Q: The target is a protease complex subunit PrcB family protein from Thermoactinomycetaceae: MSSQRQRSFEPKFRIISLKEQKKLPLSVTEWVHERKTVRGVSEYRRNKYSYLMISLGSRPNPGYRLELVKVETGRKETAVFVEEKFPLPGRMYPQVVVYPYLLAEVRGPVQVCLIRPDQSVVPFS

The starting antibody Fv, with heavy (H:) and light (L:) chains each numbered sequentially, is: VH: QVQLQESGPGLVAPSQSLSITCTVSGFSLSEAIINWVRQPPGKGLEWLGMITTDGETYYNSALKSRLSISKDNSKSQVFLKMNSLHTDDTARYYCARLRFSALDYWGQGTTLTVSS VL: DIVLTQSPASLSASVGETVTITCRASGNLGSSVAWYQQKQGKSPQLLVYYKNSLEDGVPSRFSGSGSGTQYSLKINSLQPEDFGSYYCQHLDNFKITFGGGTKLEIK

Predicted complex (target, then binder):
Amino acid sequence: MSSQRQRSFEPKFRIISLKEQKKLPLSVTEWVHERKTVRGVSEYRRNKYSYLMISLGSRPNPGYRLELVKVETGRKETAVFVEEKFPLPGRMYPQVVVYPYLLAEVRGPVQVCLIRPDQSVVPFS
Amino acid sequence: QVQLQESGPGLVAPSQSLSITCTVSGFSLSEAIINWVRQPPGKGLEWLGMITTDGETYYNSALKSRLSISKDNSKSQVFLKMNSLHTDDTARYYCARLRFSALDYWGQGTTLTVSS
Amino acid sequence: DIVLTQSPASLSASVGETVTITCRASGNLGSSVAWYQQKQGKSPQLLVYYKNSLEDGVPSRFSGSGSGTQYSLKINSLQPEDFGSYYCQHLDNFKITFGGGTKLEIK
């Protein structure tokens, strides 16, 4: 893995892990904590890139999850496909409110698409 | 490698019942939505119904009273049953996986002929 | 329920030509149609799924477009392997609807 000490190219869309999020500037982490409670797509602009957050908002238990399914990088924009996962029927979950979200570093326009339970695809909202 | 394969009786008399099995591999049925589609000879595609990851079923409204879809996740099998067969039910029957609004993998299909 | 009307029902064209197949919905579609190719005696194969996303392995000469009630599949520079039948499809609220199909034949 001789090439892995430093990136050669800047991807148009890159998920930021929870571990990496702990190292982000305080202004960004405060923004994440504030915005993850509201369903939607939020952007925090920087000079050469933005932070993009995709949030489900408040959910009643940890059975609700947000998953990245696919990223399609095009000439004009990047399409990002996410799916909400729901609590399994008949399974018990702690009654703890969660705020499922994804955080990414993005370059250029992004369109976020939701895959619904029937597998139909719509704009995320 | 994702695969789906249908197996059925081939020839059935009118008024009898059809039972077709779709065997899948390369993915888990517990995480997939499977659809049944038929195609009469020389004609277009007709959606019959689907079974979701949770086992919920949805059917073509015109055929709902005669259709039943079920599955066995542990055997990687989906079942289509159709009662009160007519000669108009003669068709090639497909199972297919649903993802991203579309049927991305299809079986090769099995032909049912309803004839006396 | 949404009805999908494809046109033309059949089409003759020569290798190298560009053709467009249309799919009209009876009401506005919120997202997209998918497009399938079916060669004689074979299973349908997915070409285009969400809007204009090409399935892996599908040549870039295929493209999908449209919005609202009008959707199209365009095939640039037809190749011999492109002749066959084409279907549009919509999914909404756990129901799938297919268009009636378009048969593309060699002239």
């Amino acid at each position: 893995m001789s090439s892995q000490r430093q990136r050669s190219f800047e991807p148009k869309f890159r998920i930021i892990s929870l571990k990496e999020q702990k190292k982000l500037p305080l202004s960004v982490t405060e923004w994440v904590h504030e915005r993850k409670t509201v369903r939607g797509v939020s952007e925090y602009r920087r000079n050469k890139y933005s932070y993009l957050m995709i949030s489900l908002g408040s959910r009643p238990n940890p059975g609700y999850r947000l998953e990245l399914v696919k990223v399609e990088t095009g000439r004009k924009e990047t399409a990002v496909f996410v799916e909400e996962k729901f609590p399994l029927p008949g399974r018990m979950y702690p009654q703890v409110v969660v705020y499922p979200y994804l955080l990414a570093e993005v370059r250029g326009p992004v369109q976020v698409c939701l895959i619904r339970p029937d597998q139909s695809v719509v704009p995320f909202s | 490698q994702v695969q789906l394969q249908e197996s059925g009786p081939g020839l059935v008399a009118p008024s009898q019942s059809l039972s077709i099995t779709c065997t899948v591999s390369g993915f888990s049925l517990s995480e997939a939505i499977i659809n049944w589609v038929r195609q009469p000879p020389g004609k277009g595609l007709e959606w019959l119904g689907m079974i979701t990851t949770d086992g919920e079923t949805y059917y073509n409204s015109a055929l709902k009273s005669r259709l039943s879809i079920s599955k066995d996740n542990s055997k990687s099998q989906v079942f289509l049953k159709m009662n009160s067969l007519h000669t108009d039910d003669t068709a090639r029957y497909y199972c297919a996986r649903l993802r991203f609004s579309a049927l991305d993998y299809w079986g090769q299909g099995t032909t049912l002929t309803v004839s006396s | 329920d949404i009805v999908l009307t494809q046109s033309p029902a059949s089409l003759s064209a020569s290798v190298g030509e560009t053709v467009t197949i249309t799919c009209r919905a009876s009401g506005n579609l919120g997202s997209s149609v998918a497009w399938y190719q079916q060669k004689q005696g074979k299973s349908p194969q997915l070409l285009v799924y969400y809007k204009n996303s090409l399935e892996d392995g599908v040549p870039s000469r295929f493209s999908g477009s449209g919005s609202g009630t009008q959707y199209s599949l365009k095939i640039n520079s037809l190749q011999p392997e492109d002749f066959g039948s084409y279907y549009c499809q919509h999914l909404d609220n756990f129901k799938i609807t297919f268009g009636g199909g378009t048969k593309l034949e060699i002239k």

A: All structures and outcomes here are a model's predictions, unverified by measurement.

Q: Would asparagine in place of H:Asp54, arginine in place of L:Asp92 and leucine in place of L:Phe94 be preferred over the starting design?

A: No, predicted binding is far weaker, with no reliable pose. L:Phe94 originally rests against target Pro117 and Asp118, while the two aspartates contribute little contact. No single edit can be blamed.

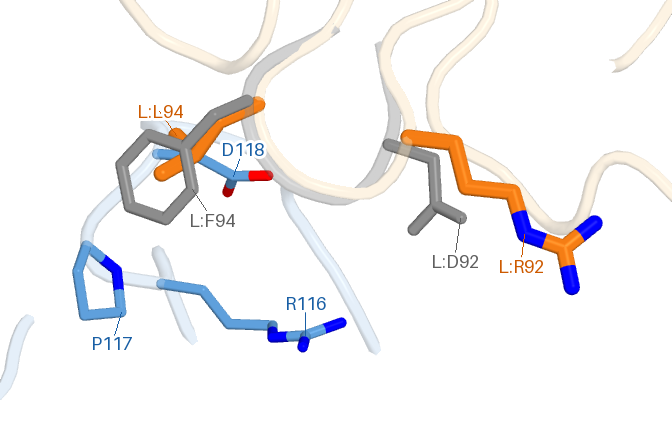
Leucine at L:94 and arginine at L:92, overlaid on the earlier pose near Arg116, Pro117 and Asp118 (old side chains gray, new orange, target blue). Only one of the repeated predictions is pictured each time, with dashes for its possible hydrogen bonds; the description keeps to bonds found in a majority of the models.

Q: Do arginine in place of H:Ser101, aspartate in place of L:Tyr50 and glycine in place of L:Asp92 improve affinity?

A: No, predicted affinity is far poorer, and the placement is uncertain. H:Ser101 hydrogen-bonds to target Gln119 and Val121, and L:Tyr50 covers target Phe81, Cys113 and Val121. Charges may suit this largely nonpolar area badly.

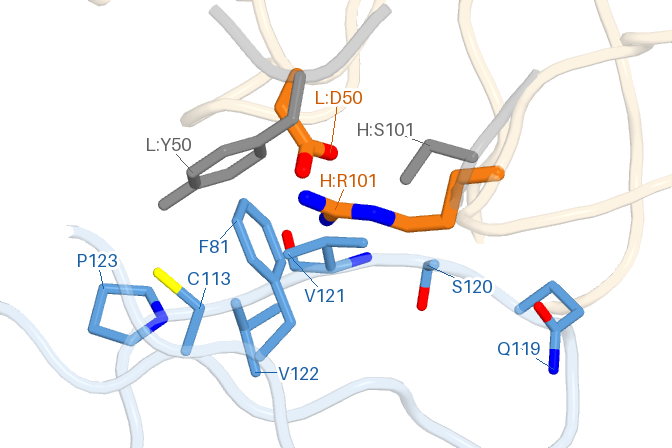
Arginine at H:101 and aspartate at L:50, overlaid on the earlier pose near Phe81, Gln119 and Val121.

Q: Does isoleucine in place of H:Phe100 strengthen binding?

A: Yes, predicted binding is much stronger, making this the current lead. In the third heavy-chain loop, isoleucine keeps the packing against target Val69, Lys70 and Ile115 and the backbone hydrogen bond to Gln119, and adds Phe81. Its branched shape probably fits this hydrophobic patch better, although some contacts elsewhere disappear.

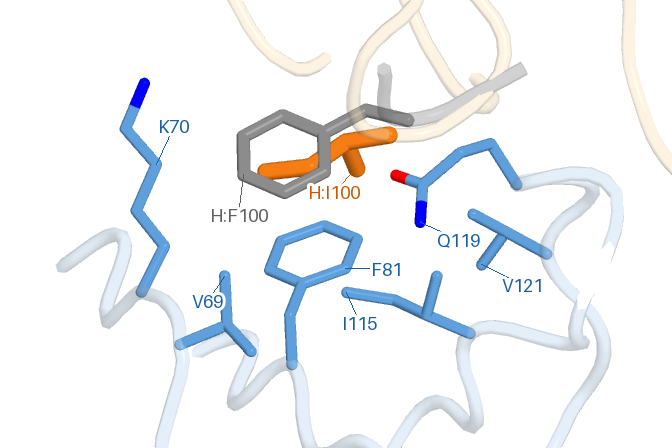
Isoleucine at H:100 among Val69, Lys70, Phe81 and Ile115.

Q: How would a mutant fare with tyrosine in place of H:Ser101, glutamate in place of L:Leu91 and lysine in place of L:Asp92?

A: Likely far worse than the current lead, with no convincing pose. In the lead, L:Leu91 lies against target Gln119 and Ser120, and L:Asp92 forms a salt bridge with target Arg116. Charge reversal or crowding at H:101 could contribute.

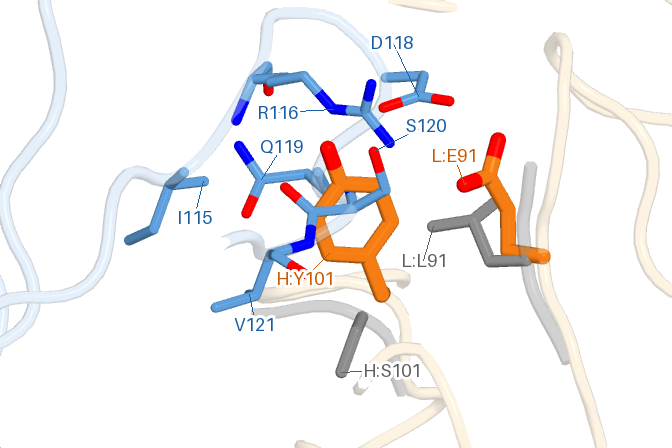
Tyrosine at H:101 and glutamate at L:91, overlaid on the earlier pose near Asp118, Gln119 and Ser120.

Q: Do arginine in place of L:Ser31, lysine in place of L:Tyr49 and leucine in place of L:Phe94 tighten the hold?

A: No, the modelled hold is far weaker, and the binder sits differently. The arginine reaches target Thr37 and Tyr99, and the leucine meets target Trp31 and Tyr44. The lysine finds no steady partner, whereas framework residue L:Tyr49 hydrogen-bonds to target Lys70 and Glu72.

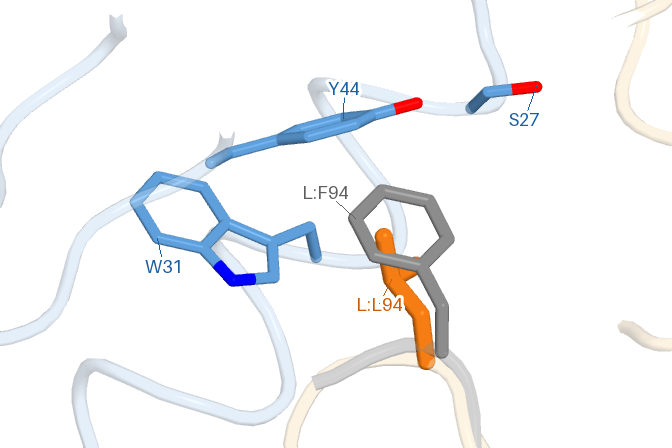
Leucine at L:94 near Trp31 and Tyr44, with the old binder overlaid on the new pose.

Q: Would arginine in place of H:Ile100, proline in place of H:Ser101 and tyrosine in place of L:Phe94 be preferred?

A: No, the current lead is predicted to bind far better, and the mutant has no dependable pose. Arginine would bring charge into the hydrophobic patch, and proline lacks the backbone NH that may support pairing with target Gln119.

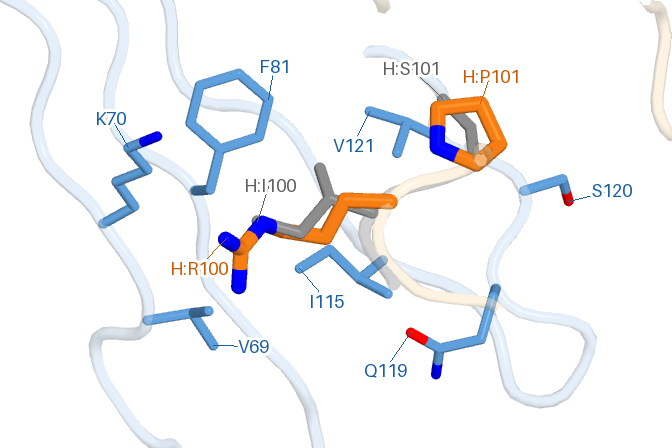
Arginine at H:100 and proline at H:101 near Val69, Phe81, Ile115 and Gln119.

Q: Does methionine in place of L:Tyr50 give better affinity?

A: No, computed affinity is far poorer. Methionine, in the second light-chain loop, still touches target Phe81 and Val121 but loses Cys113. A flexible chain may cover this surface less well than a ring, though with contacts gained elsewhere, the size of the drop is unexplained.

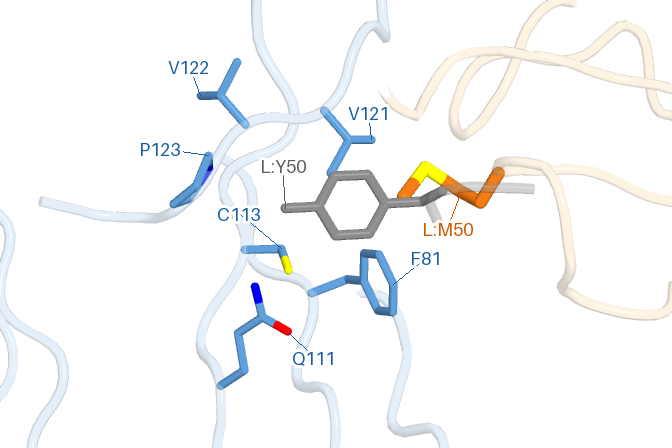
Methionine at L:50 near Phe81, Cys113 and Val121.

Q: Do serine in place of H:Arg99, glutamate in place of L:Tyr50 and serine in place of L:Asp92 strengthen binding?

A: No, predicted binding is much weaker, without a trustworthy pose. H:Arg99 only grazes the target, so losing the tyrosine's packing or the aspartate's salt bridge seems a likelier cause.

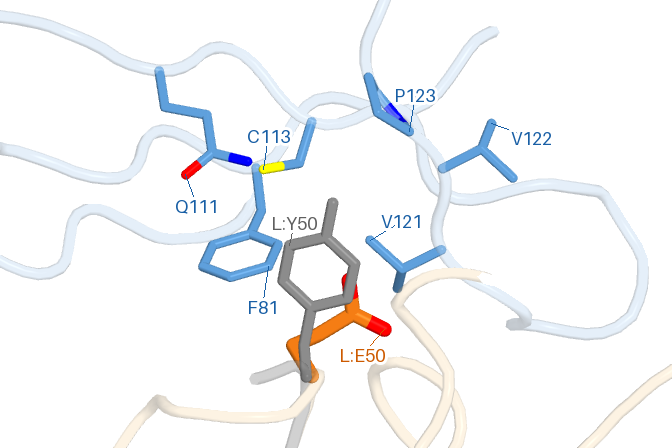
Glutamate at L:50, overlaid on the earlier pose near Phe81, Cys113 and Val121.

Q: How would a mutant fare with asparagine in place of L:Ser32, phenylalanine in place of L:Ser53 and tyrosine in place of L:Phe94?

A: Likely better, and it becomes the current lead. Where the serines made little or no contact, L:Asn32 packs against target Ser120 and Val121 and hydrogen-bonds to the Val121 backbone, while L:Phe53 covers target Glu72, Ala79 and Phe81. L:Tyr94 keeps its predecessor's contacts. The credit cannot be divided among these edits.

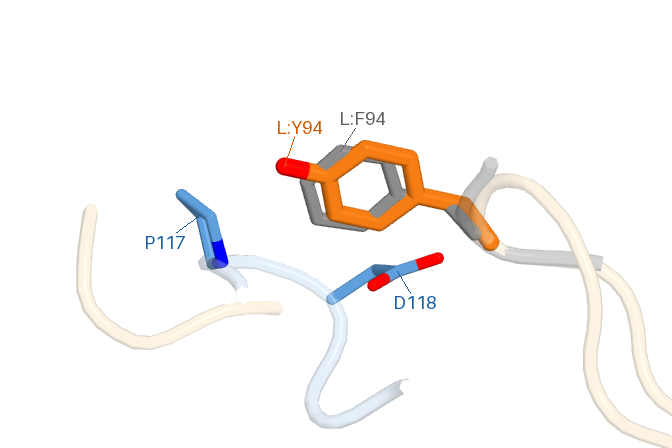
Tyrosine at L:94 beside Pro117 and Asp118.

Q: Does leucine in place of L:Asn32 tighten the hold?

A: No, the predicted hold is far weaker. Leucine still packs against target Ser120 and Val121, but its side chain cannot hydrogen-bond to the backbone there, which suggests that bond matters.

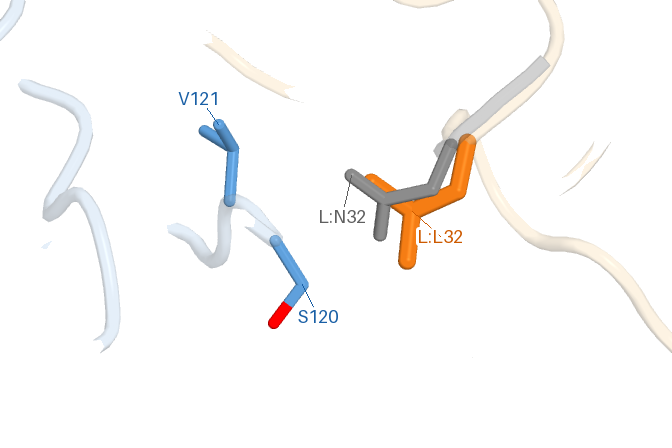
Leucine at L:32 beside Ser120 and Val121.

Q: Would aspartate in place of H:Ile33, serine in place of L:Tyr49 and aspartate in place of L:Asn93 be preferred?

A: No, the current lead is expected to bind far better, and no clear pose emerges. H:Ile33 and L:Asn93 both contact target Asp118, which could repel the new aspartates. Serine is also probably too short to replace the tyrosine's hydrogen bonds.

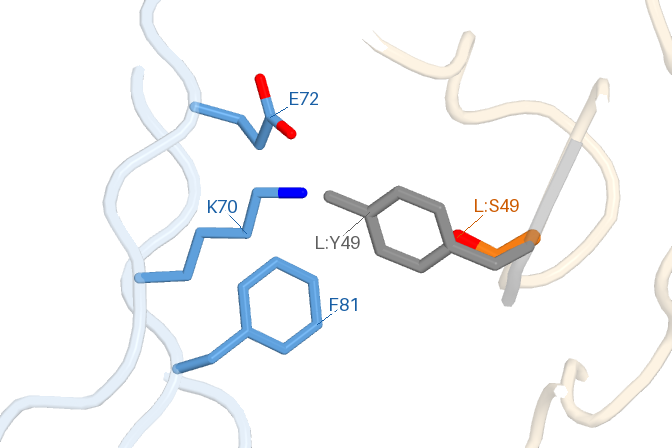
Serine at L:49, overlaid on the earlier pose near Lys70, Glu72 and Phe81.

Q: Does histidine in place of L:Asn32 give better affinity?

A: No, predicted affinity is poorer. Histidine keeps neither the packing nor the hydrogen bond to target Val121, so polarity alone seems insufficient. The contacts do not explain why it costs less than leucine.

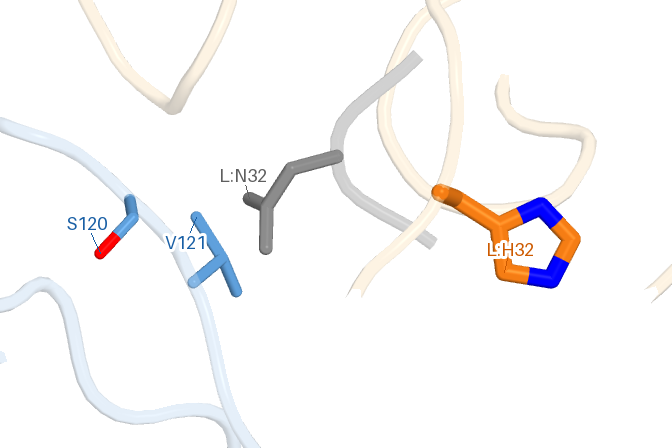
Histidine at L:32 near Ser120 and Val121.

Q: Does leucine in place of L:Tyr50 strengthen binding?

A: No, modelled binding weakens. Leucine touches target Phe81 and Val121, as tyrosine does in the current lead. However, L:Tyr49 loses its packing against target Glu72 and Phe81, and L:Glu55 its salt bridge with target Lys70, so L:Tyr50 may help position its neighbours.

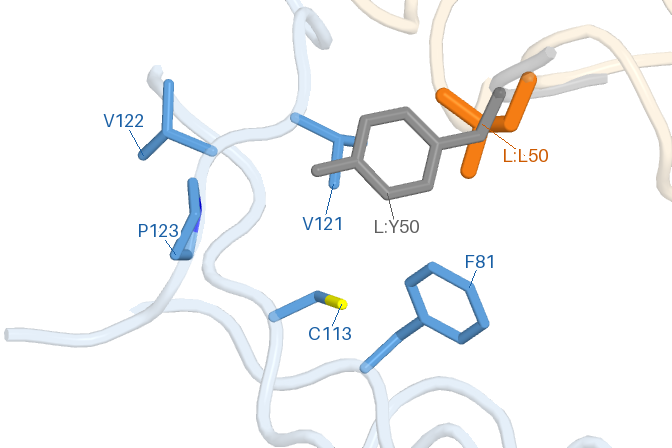
Leucine at L:50 near Phe81 and Val121.

Q: How would histidine in place of L:Tyr50 fare?

A: Likely worse than the current lead. It also reaches target Phe81 and Val121, but L:Tyr49 again loses its packing against Phe81. A smaller, more polar ring apparently cannot stand in for tyrosine.

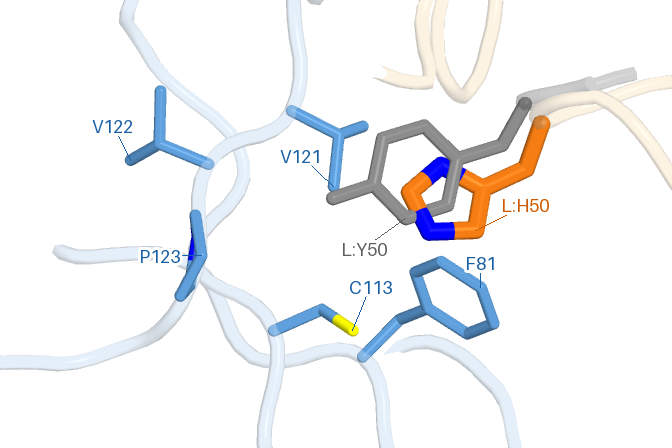
Histidine at L:50 near Phe81 and Val121.

Q: Do tyrosine in place of L:Phe53, glutamate in place of L:Asp56 and glutamate in place of L:Leu91 tighten the hold?

A: No, the computed hold is far weaker. L:Tyr53 keeps the same contacts, and L:Glu56 no longer sits close to negatively charged target Glu72. L:Glu91 gains a hydrogen bond to the target's Ser120 backbone but lies beside Asp118, making repulsion a plausible cause. H:Ile100 also loses touch with target Val69.

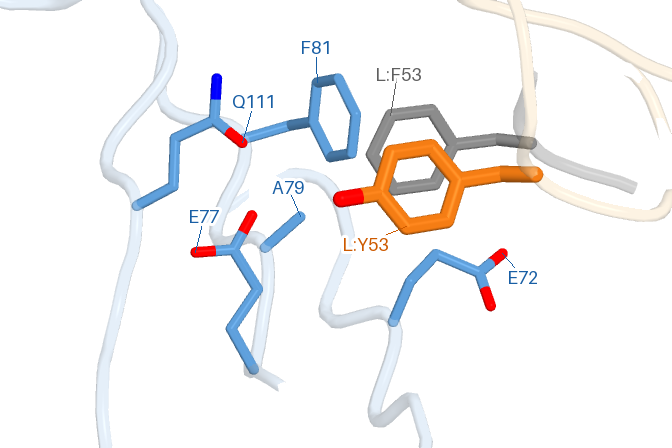
Tyrosine at L:53 near Glu72, Ala79 and Phe81.

Q: Would aspartate in place of L:Leu91 be preferred?

A: No, the current lead is predicted to bind far better, and the mutant lacks a reliable pose. This lone edit puts an acid where leucine packs against target Gln119 and Ser120, supporting the inference that negative charge is unwelcome near Asp118.

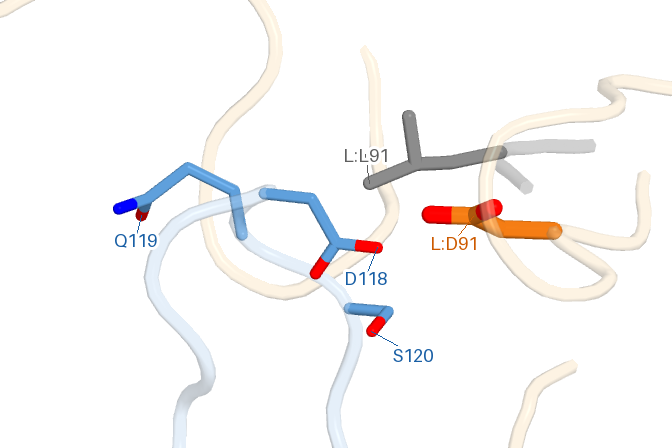
Aspartate at L:91 near Asp118, Gln119 and Ser120.

Q: Which design is best overall?

A: The one carrying H:Ile100, L:Asn32, L:Phe53 and L:Tyr94, predicted to bind far better than the start, with a confidently modelled interface: VH: QVQLQESGPGLVAPSQSLSITCTVSGFSLSEAIINWVRQPPGKGLEWLGMITTDGETYYNSALKSRLSISKDNSKSQVFLKMNSLHTDDTARYYCARLRISALDYWGQGTTLTVSS VL: DIVLTQSPASLSASVGETVTITCRASGNLGSNVAWYQQKQGKSPQLLVYYKNFLEDGVPSRFSGSGSGTQYSLKINSLQPEDFGSYYCQHLDNYKITFGGGTKLEIK

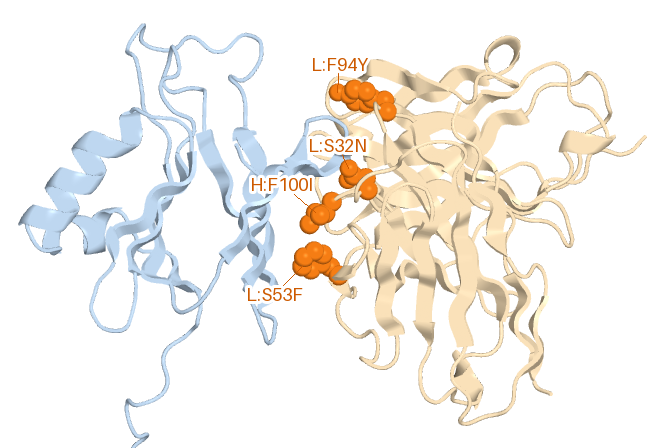
The final complex, with the target pale blue, the binder pale orange and the changed side chains as orange spheres.

Q: What does this target want from a binder?

A: The predictions favor nonpolar cover around target Val69, Phe81 and Ile115, with branched isoleucine at H:100 and tyrosine at L:50. L:Phe53 extends that cover, though its own contribution is untested. L:Tyr49 and L:Glu55 supply polar partners for target Lys70, and the tyrosine also bonds to Glu72.

Along the target's stretch from Pro117 to Val121, they favor asparagine at L:32, leucine at L:91 and an aromatic ring at L:94, with backbone hydrogen bonds from H:100, H:101, L:93 and L:94 intact.

They disfavor acids at L:91, replacements for L:Tyr50 or L:Asn32, and, less certainly because those edits come in groups, new charges at H:100 or H:101.